# Fitting a helical minibinder to a Streptomyces oxidoreductase

A protein surface that mixes hydrophobic side chains with charged and polar ones poses a chemical problem: a binder has to cover the greasy parts without stranding polar groups away from water. Here that surface belongs to an NAD(P)-dependent oxidoreductase from an unclassified Streptomyces, and the binder is a 64-residue miniprotein. All structures and binding effects described here are computed, and none has been measured.

The target, possibly one domain of the enzyme: MQPFFDVIGSRTWRLGERPEQTNIVKILGNHLIACAIQSLGEAVSLAEGAGVDSGQFVELLTSTLFPGAVYAGYGSMIAERRYQPAGFTTILGRKDLHLALDAATDHDTPLPIGQLLHAVFDQAIADGHGADDWAVIAEQQPRRPPTAKDRDRGIGQPG

The starting binder: MSFDEKLFPLFMKFLAADDPEELEEAKKDLEELEKEADPNDFGAQNLLEYLKIMYEILKEEFEQ

Backbone model:
């Protein structure tokens, strides 16, 4: 088994020789994505509450401060309230978050944001969003009134 | 679909890959999309590099 660390693309990456070291890199990358989704949901919600168009808000930030697929991709999904088809389901997101929290316990390294996100994912699944893309956690925030397109996607249905 | 419209779904395909067959399918898509990549689009190049790293991590994990 050759350790994955010498050269990929234009750089050499030293991540560790044991599978748990390389797996933790993946788990923490996914954790940071979940943090980005939650923070985008909060920011979009507040922007809408203040009368700022969420599509333009997301476009401004992702063309300037936050270029990159994570913020642009999930920001677009949240602004458009588009959570199907799922690229990565809420059920899978909770599983990955649980792996991060287990690793935090194993290494005595707290993840306070991870603890908050676990409750968010639990609520999303309890609300019936387990098969939606995990960006759907943004819908726990107050949102603009649904459009006809949102209603066609199932957004704004009575509880 | 444009290059940018293909890049995010490819990223998500790697997130969701659950077995060696899904991983190798995602790898083929990565190789095809890389042929379209503008070498001066540093954001795209950085994400493609990350996906190559994830491929190696997942491949090793599935071979355990």
């Amino acid at each position: 088994m050759q350790p994955f660390f010498d050269v990929i693309g234009s750089r050499t990456w030293r991540l560790g020789e044991r599978p748990e070291q390389t797996n933790i890199v993946k788990i923490l990358g996914n954790h940071l994505i979940a943090c980005a989704i939650q923070s985008l949901g909060e920011a979009v919600s507040l922007a809408e509450g203040a009368g700022v168009d969420s599509g333009q808000f997301v476009e401004l930030l992702t063309s300037t401060l936050f270029p990159g697929a994570v913020y642009a991709g999930y920001g677009s999904m949240i602004a458009e309230r588009r959570y199907q088809p799922a690229g990565f389901t809420t059920i899978l997101g909770r599983k990955d978050l649980h792996l991060a929290l287990d690793a935090a316990t194993d290494h005595d390294t707290p993840l306070p944001i991870g603890q908050l996100l676990h409750a968010v994912f639990d609520q999303a699944i309890a609300d019936g969003h387990g098969a939606d893309d995990w960006a759907v956690i943004a819908e726990q925030q107050p949102r603009r009134p649904p459009t006809a397109k949102d209603r066609d996607r199932g957004i704004g249905q009575p509880g | 679909m444009s290059f940018d419209e293909k890049l995010f779904p490819l990223f998500m395909k790697f997130l969701a890959a659950d077995d060696p067959e899904e991983l190798e399918e995602a790898k083929k898509d990565l190789e095809e999309l890389e042929k379209e990549a503008d070498p001066n689009d540093f954001g795209a190049q950085n994400l493609l590099e990350y996906l190559k790293i994830m491929y190696e991590i997942l491949k090793e994990e599935f071979e355990q």

Each variant is compared with the parent sequence, meaning the best design up to that point. Mutations are carried forward only when the variant is favored.

## Helix 3, the tail and the Phe88 contact

What happens when binder Leu58, in helix 3, changes to Asp?

Prediction: Leu58 to Asp is favored by the calculation and becomes part of the parent sequence. The starting binder cannot be placed reliably on the target, whereas in the variant Asp58 forms a salt bridge with target Lys26. A carboxylate offers lysine a charge partner that leucine cannot, which probably helps locate the helix.

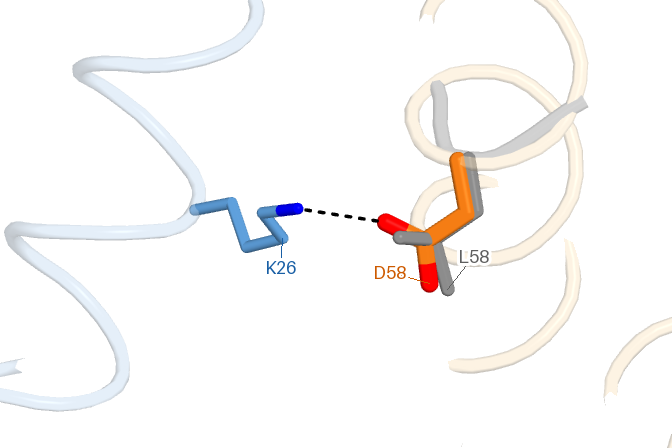
Binder Leu58 to Asp is shown beside target Lys26, with the old side chain gray, the new one orange and the target blue. Throughout, dashed lines are the polar contacts of just the one model drawn; the discussion ignores those that don't recur across predictions.

How does the binder respond to Leu15 to Met together with Ile53 to Val?

Prediction: The calculation is indifferent to this pair, so the parent sequence stays. In helix 1, Met15 keeps leucine's contact with target Phe88 and also reaches Trp134. In helix 3, the shorter Val53 still rests on target Trp13 but gives up Ile8. The gain and loss may cancel, or both may be minor.

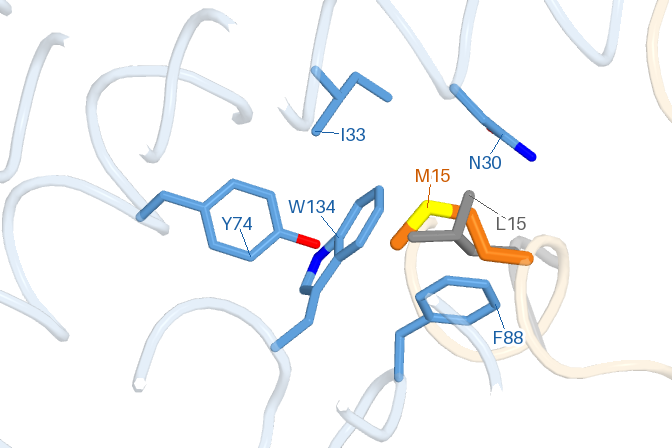
Binder Leu15 to Met is shown among target Asn30, Ile33, Tyr74, Phe88 and Trp134.

What is the effect of Gln64 to Tyr at the binder's tail?

Prediction: Gln64 to Tyr is neither favored nor disfavored. Glutamine lies against target Pro19, while tyrosine finds no lasting partner, suggesting that this terminal contact contributes little.

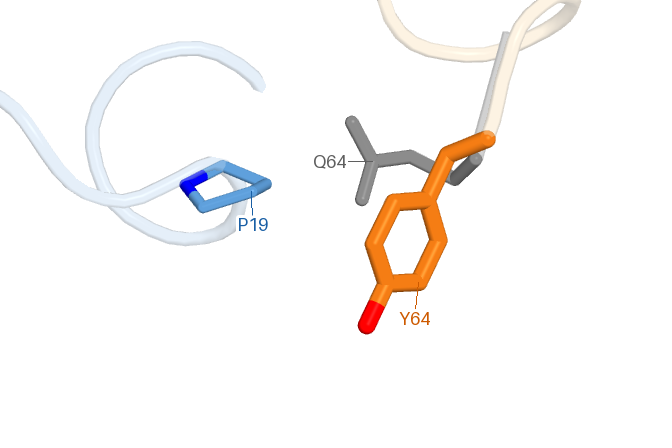
Binder Gln64 to Tyr is shown with target Pro19.

How do Glu49 to Gln and Glu61 to Phe fare together in binder helix 3?

Prediction: The double mutation is disfavored by the calculation. Glu49 hydrogen-bonds to target Trp13 and lies against Ile8, Gly9 and Trp13, but Gln49 touches only Val7 and Ile8. Glu61 forms a salt bridge with target Lys26, whereas Phe61 makes no persistent contact. Losing polar partners at both positions is a plausible cause, though the cost cannot be assigned to either mutation.

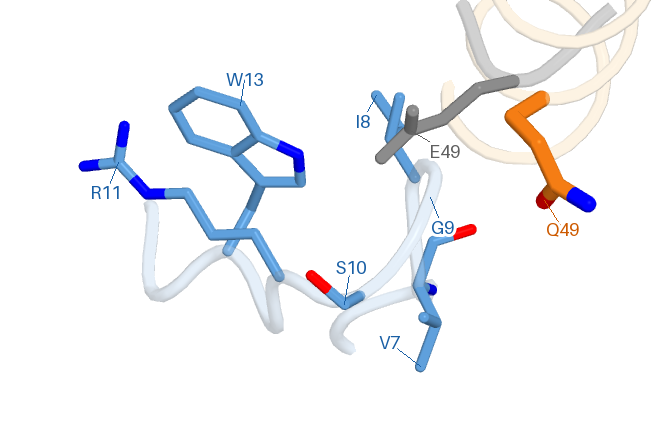
Binder Glu49 to Gln is shown near target Val7, Ile8, Gly9 and Trp13.

What follows from changing binder Ile57 to Phe?

Prediction: The calculation disfavors Ile57 to Phe. Isoleucine sits in helix 3 against target Phe5 and Thr22, and with phenylalanine the binder's placement becomes uncertain. Both residues are hydrophobic, so the likely difficulty is the size and shape of the ring.

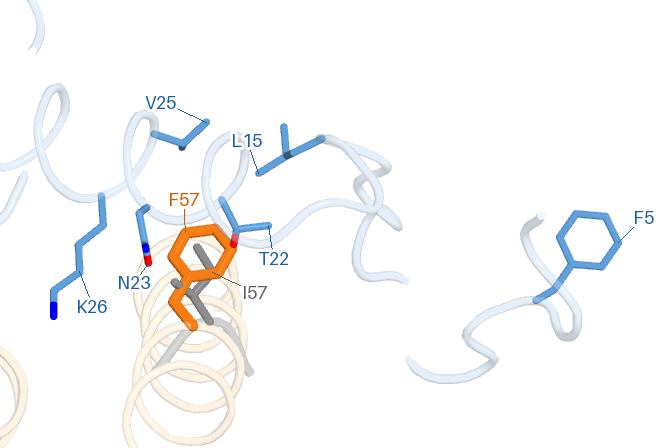
Binder Ile57 to Phe is shown among target Phe5, Leu15, Thr22, Asn23, Val25 and Lys26.

## Helix 1 and the middle of helix 3

How does Ala16 to Tyr in binder helix 1 compare with the parent sequence?

Prediction: Ala16 to Tyr is disfavored. Alanine only grazes target Gly87 and Phe88, and the tyrosine variant has no well-defined binding position. There may be too little room beside this target loop for a large ring.

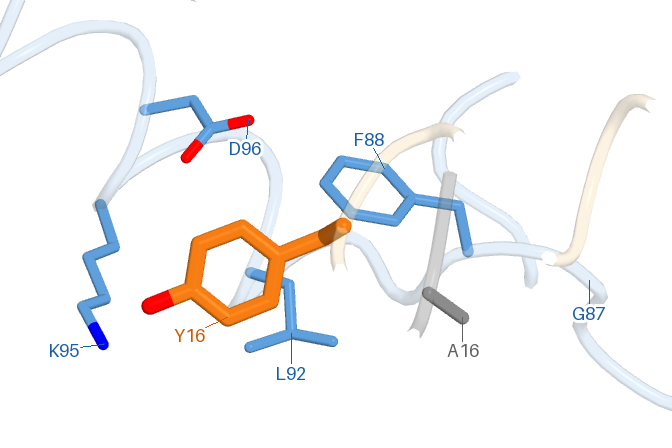
Binder Ala16 to Tyr is laid onto the parent's pose near target Gly87, Phe88, Leu92, Lys95 and Asp96.

What does Lys52 to Met do in binder helix 3?

Prediction: Lys52 to Met comes out about level with the parent sequence. Lysine leans on target Ile8, while methionine holds no consistent contact. Neither that contact nor the positive charge appears important.

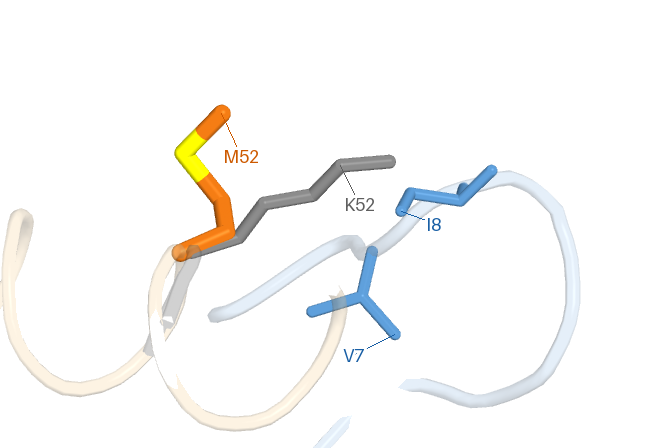
Binder Lys52 to Met is shown beside target Val7 and Ile8.

What if binder Leu15 to Met is combined with Leu47 to Trp?

Prediction: This combination is disfavored by the calculation. In the parent, Leu15 meets target Phe88 and Leu47, in helix 3, just brushes target Ala69. The variant cannot be positioned with confidence. Since Met15 is tolerated in the earlier pair, the bulky tryptophan is the likelier cause, although it is not tested alone.

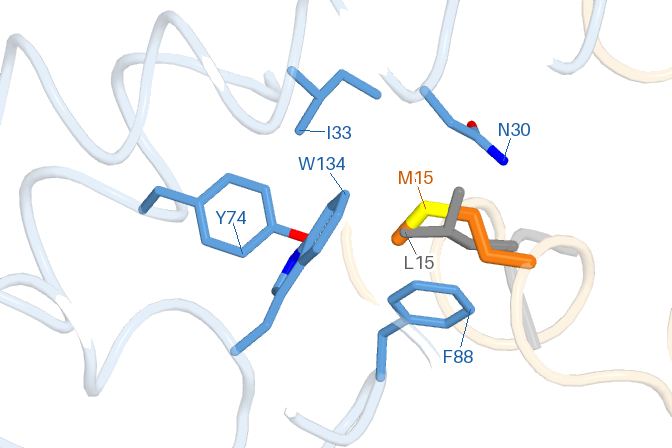
Binder Leu15 to Met, one mutation of this pair, is shown with target Ile33, Tyr74, Phe88 and Trp134.

How do Phe8 to Tyr and Leu15 to Asn, both in binder helix 1, affect the design?

Prediction: Together they are strongly disfavored. Phe8 normally nestles among target Ala69, Gly73, Tyr74 and Met77, and Leu15 covers target Phe88, but the variant has no dependable bound arrangement. Both mutations bring polar groups into largely nonpolar contacts, where shedding water is probably costly. Their separate shares are unknown.

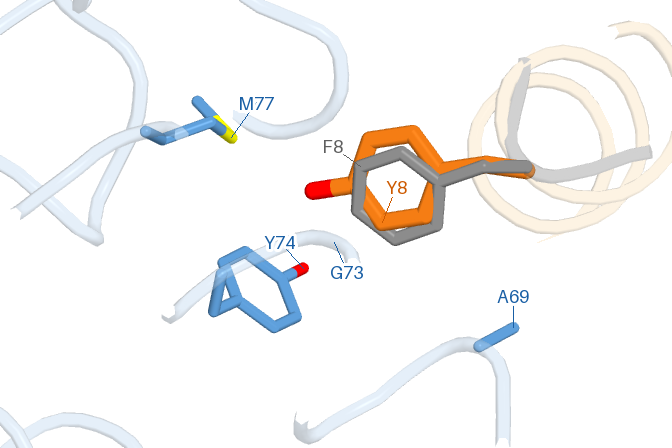
Binder Phe8 to Tyr is shown among target Ala69, Gly73, Tyr74 and Met77.

What about binder Phe11 to Tyr on its own?

Prediction: The calculation disfavors Phe11 to Tyr. This helix 1 phenylalanine fits against target Ile33, Val70 and Tyr74, and adding a hydroxyl leaves the modelled complex uncertain. The patch seems to lack either the space or a hydrogen-bond partner for that group.

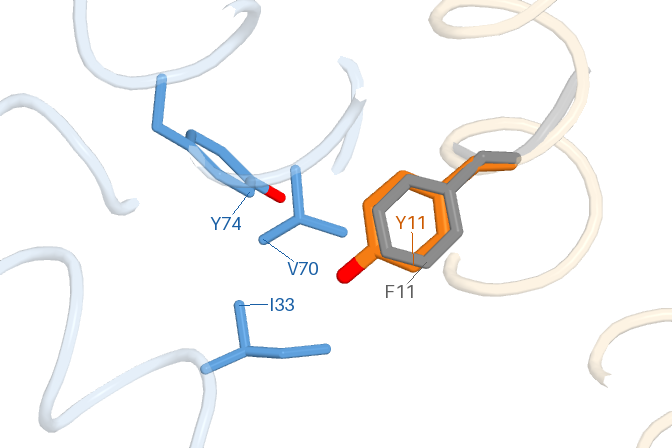
Binder Phe11 to Tyr is shown with target Ile33, Val70 and Tyr74.

## Around target Lys26 and Gly87

What results from shortening binder Glu61 to Asp?

Prediction: Glu61 to Asp makes no appreciable difference to the calculation. The salt bridge with target Lys26 gives way to a hydrogen bond with target Asn23. One polar contact apparently substitutes for the other, so the salt bridge from this position seems dispensable.

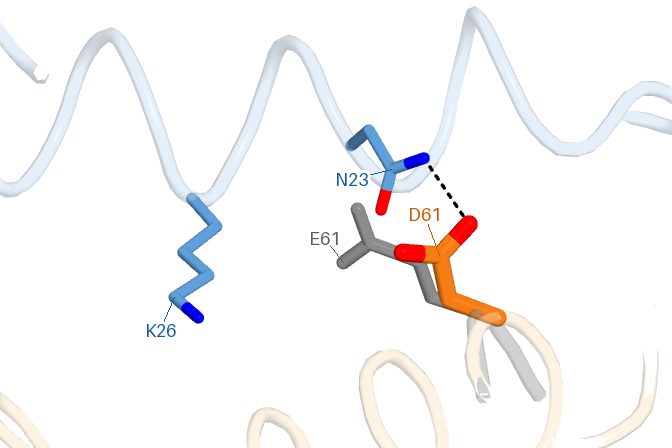
Binder Glu61 to Asp is shown beside target Asn23 and Lys26.

How does the design fare with Met12 to Gln in binder helix 1?

Prediction: Met12 to Gln is strongly favored by the calculation and joins Asp58 in the parent sequence. Methionine simply rests on target Gly87. Glutamine keeps that contact and adds hydrogen bonds to target Tyr74 and Asp133, while binder Phe8 and Leu47 both gain contact with target Val70. An amide can both donate and accept hydrogen bonds, and finding partners here probably anchors helix 1 and settles the nearby hydrophobic residues.

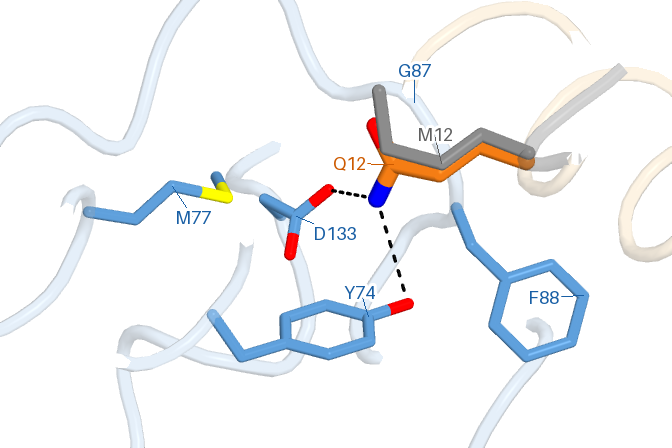
Binder Met12 to Gln is shown among target Tyr74, Met77, Gly87, Phe88 and Asp133.

## Along the face of helix 3

What does binder Ile53 to Val do by itself?

Prediction: Ile53 to Val is neither favored nor disfavored, and the parent sequence is unchanged. Contact with target Trp13 persists, while Val7 replaces Ile8 as the other target partner. Either branched side chain seems adequate.

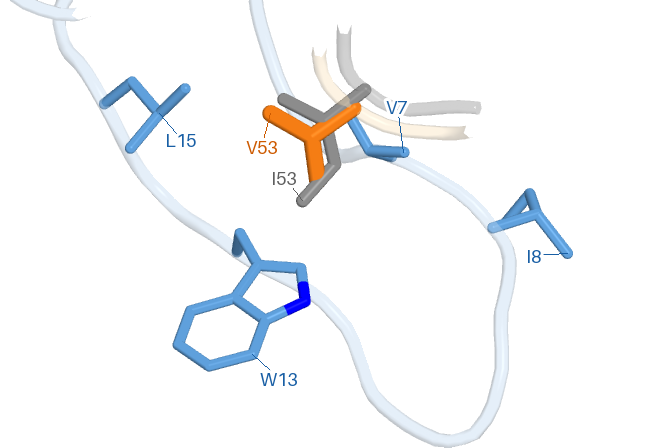
Binder Ile53 to Val is shown near target Val7, Ile8, Trp13 and Leu15.

What is the outcome of binder Leu47 to Tyr?

Prediction: Leu47 to Tyr is disfavored by the calculation. Leucine touches target Val70, whereas tyrosine spreads over Gly68, Ala69 and Val70 and hydrogen-bonds to the backbone of Ala69 and Val70. Binder Gln12 also gains packing against target Tyr74. However, binder Phe8 loses target Val70, and binder Phe11 loses target Tyr74. The larger ring may win its local contacts at the expense of helix 1, a reading consistent with the earlier Trp47 variant.

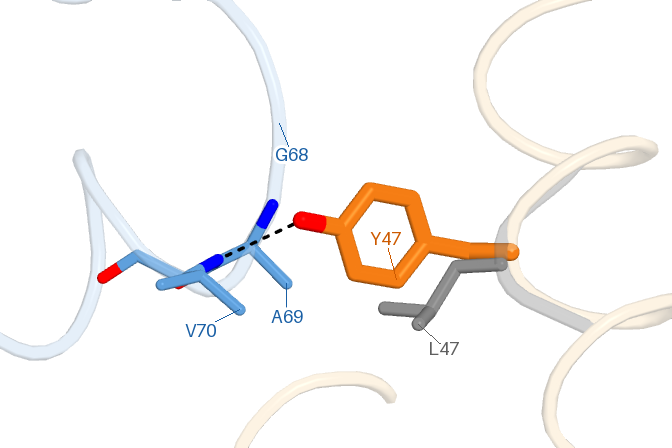
Binder Leu47 to Tyr is shown beside target Gly68, Ala69 and Val70.

How does binder Glu60 to Met compare?

Prediction: The calculation shows no clear preference for or against Glu60 to Met. Methionine keeps glutamate's contact with target Phe4 and adds Phe5 and Thr22, and binder Ile53 also reaches target Phe5. The contacts do not explain why this extra packing brings no benefit.

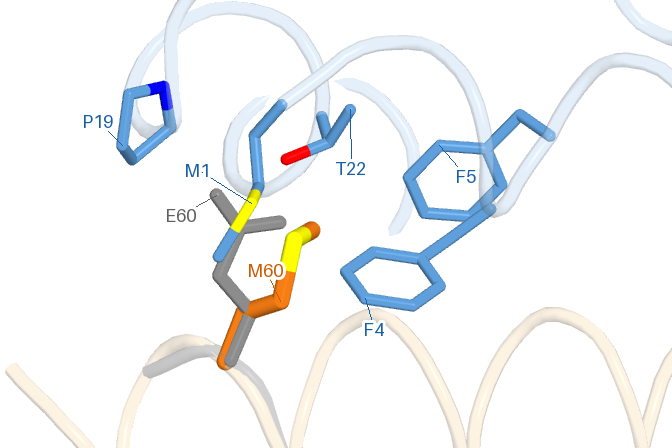
Binder Glu60 to Met is shown among target Met1, Phe4, Phe5, Pro19 and Thr22.

What happens when binder Gly43 to Pro accompanies Ile53 to Val?

Prediction: The pair is favored by the calculation, and both mutations are kept. Gly43 has no stable partner, but Pro43 sits against target Pro67. Val53 retains target Trp13 and loses Ile8. Because Ile53 to Val alone is neutral in the same parent, the gain probably comes from proline, whose ring adds nonpolar surface and may stiffen the start of helix 3.

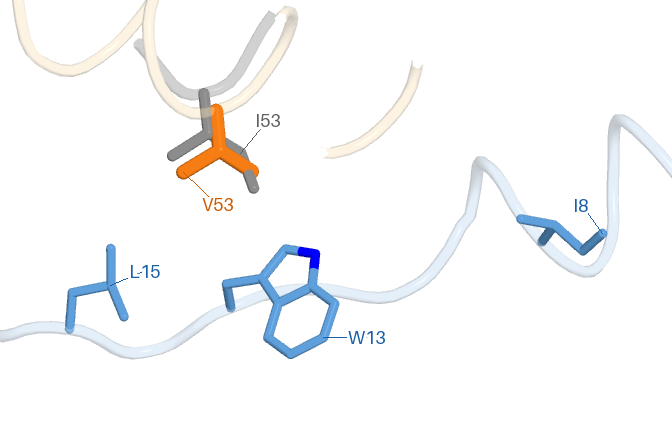
Binder Ile53 to Val is shown with target Ile8, Trp13 and Leu15.

## The whole interface

The best design carries Met12 to Gln, Gly43 to Pro, Ile53 to Val and Leu58 to Asp. It is strongly favored over the starting binder by the calculation, and its interface is predicted with confidence.

Its sequence: MSFDEKLFPLFQKFLAADDPEELEEAKKDLEELEKEADPNDFPAQNLLEYLKVMYEIDKEEFEQ

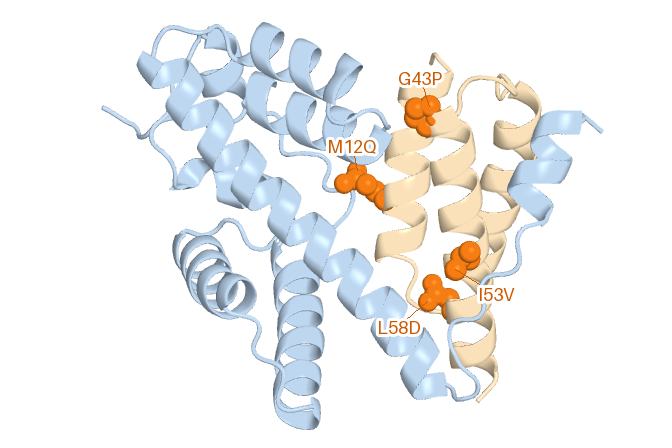
The whole complex is shown with the target pale blue, the binder pale orange and the side chains that differ from the start as orange spheres.

On binder helix 1, the predictions favor a hydrophobic face with a well-matched polar residue. Phe8 and Phe11 cover the target patch around Val70 and Tyr74, and Leu15 meets target Phe88 and Trp134, where methionine also seems acceptable. Gln12 supplies an amide for target Tyr74 and Asp133.

On helix 3, they favor compact nonpolar side chains: Pro43 against target Pro67, Leu47 against target Ala69 and Val70, valine or isoleucine at 53 against target Trp13, and Ile57 against target Thr22 and Lys26. Binder Asp58 provides the charge partner for Lys26. The predictions also support keeping Glu49, which hydrogen-bonds to target Trp13, and an acidic residue at binder position 61, although these charges are only removed together.

The predictions argue against large aromatic rings at binder positions 16, 47 and 57, a hydroxyl on the ring at 11, and combined polar substitutions at 8 and 15. The mutations tried at 52, 60 and 64 matter little. Overall, they favor hydrophobic side chains sized to the space available, with polar groups placed where the target offers them a partner.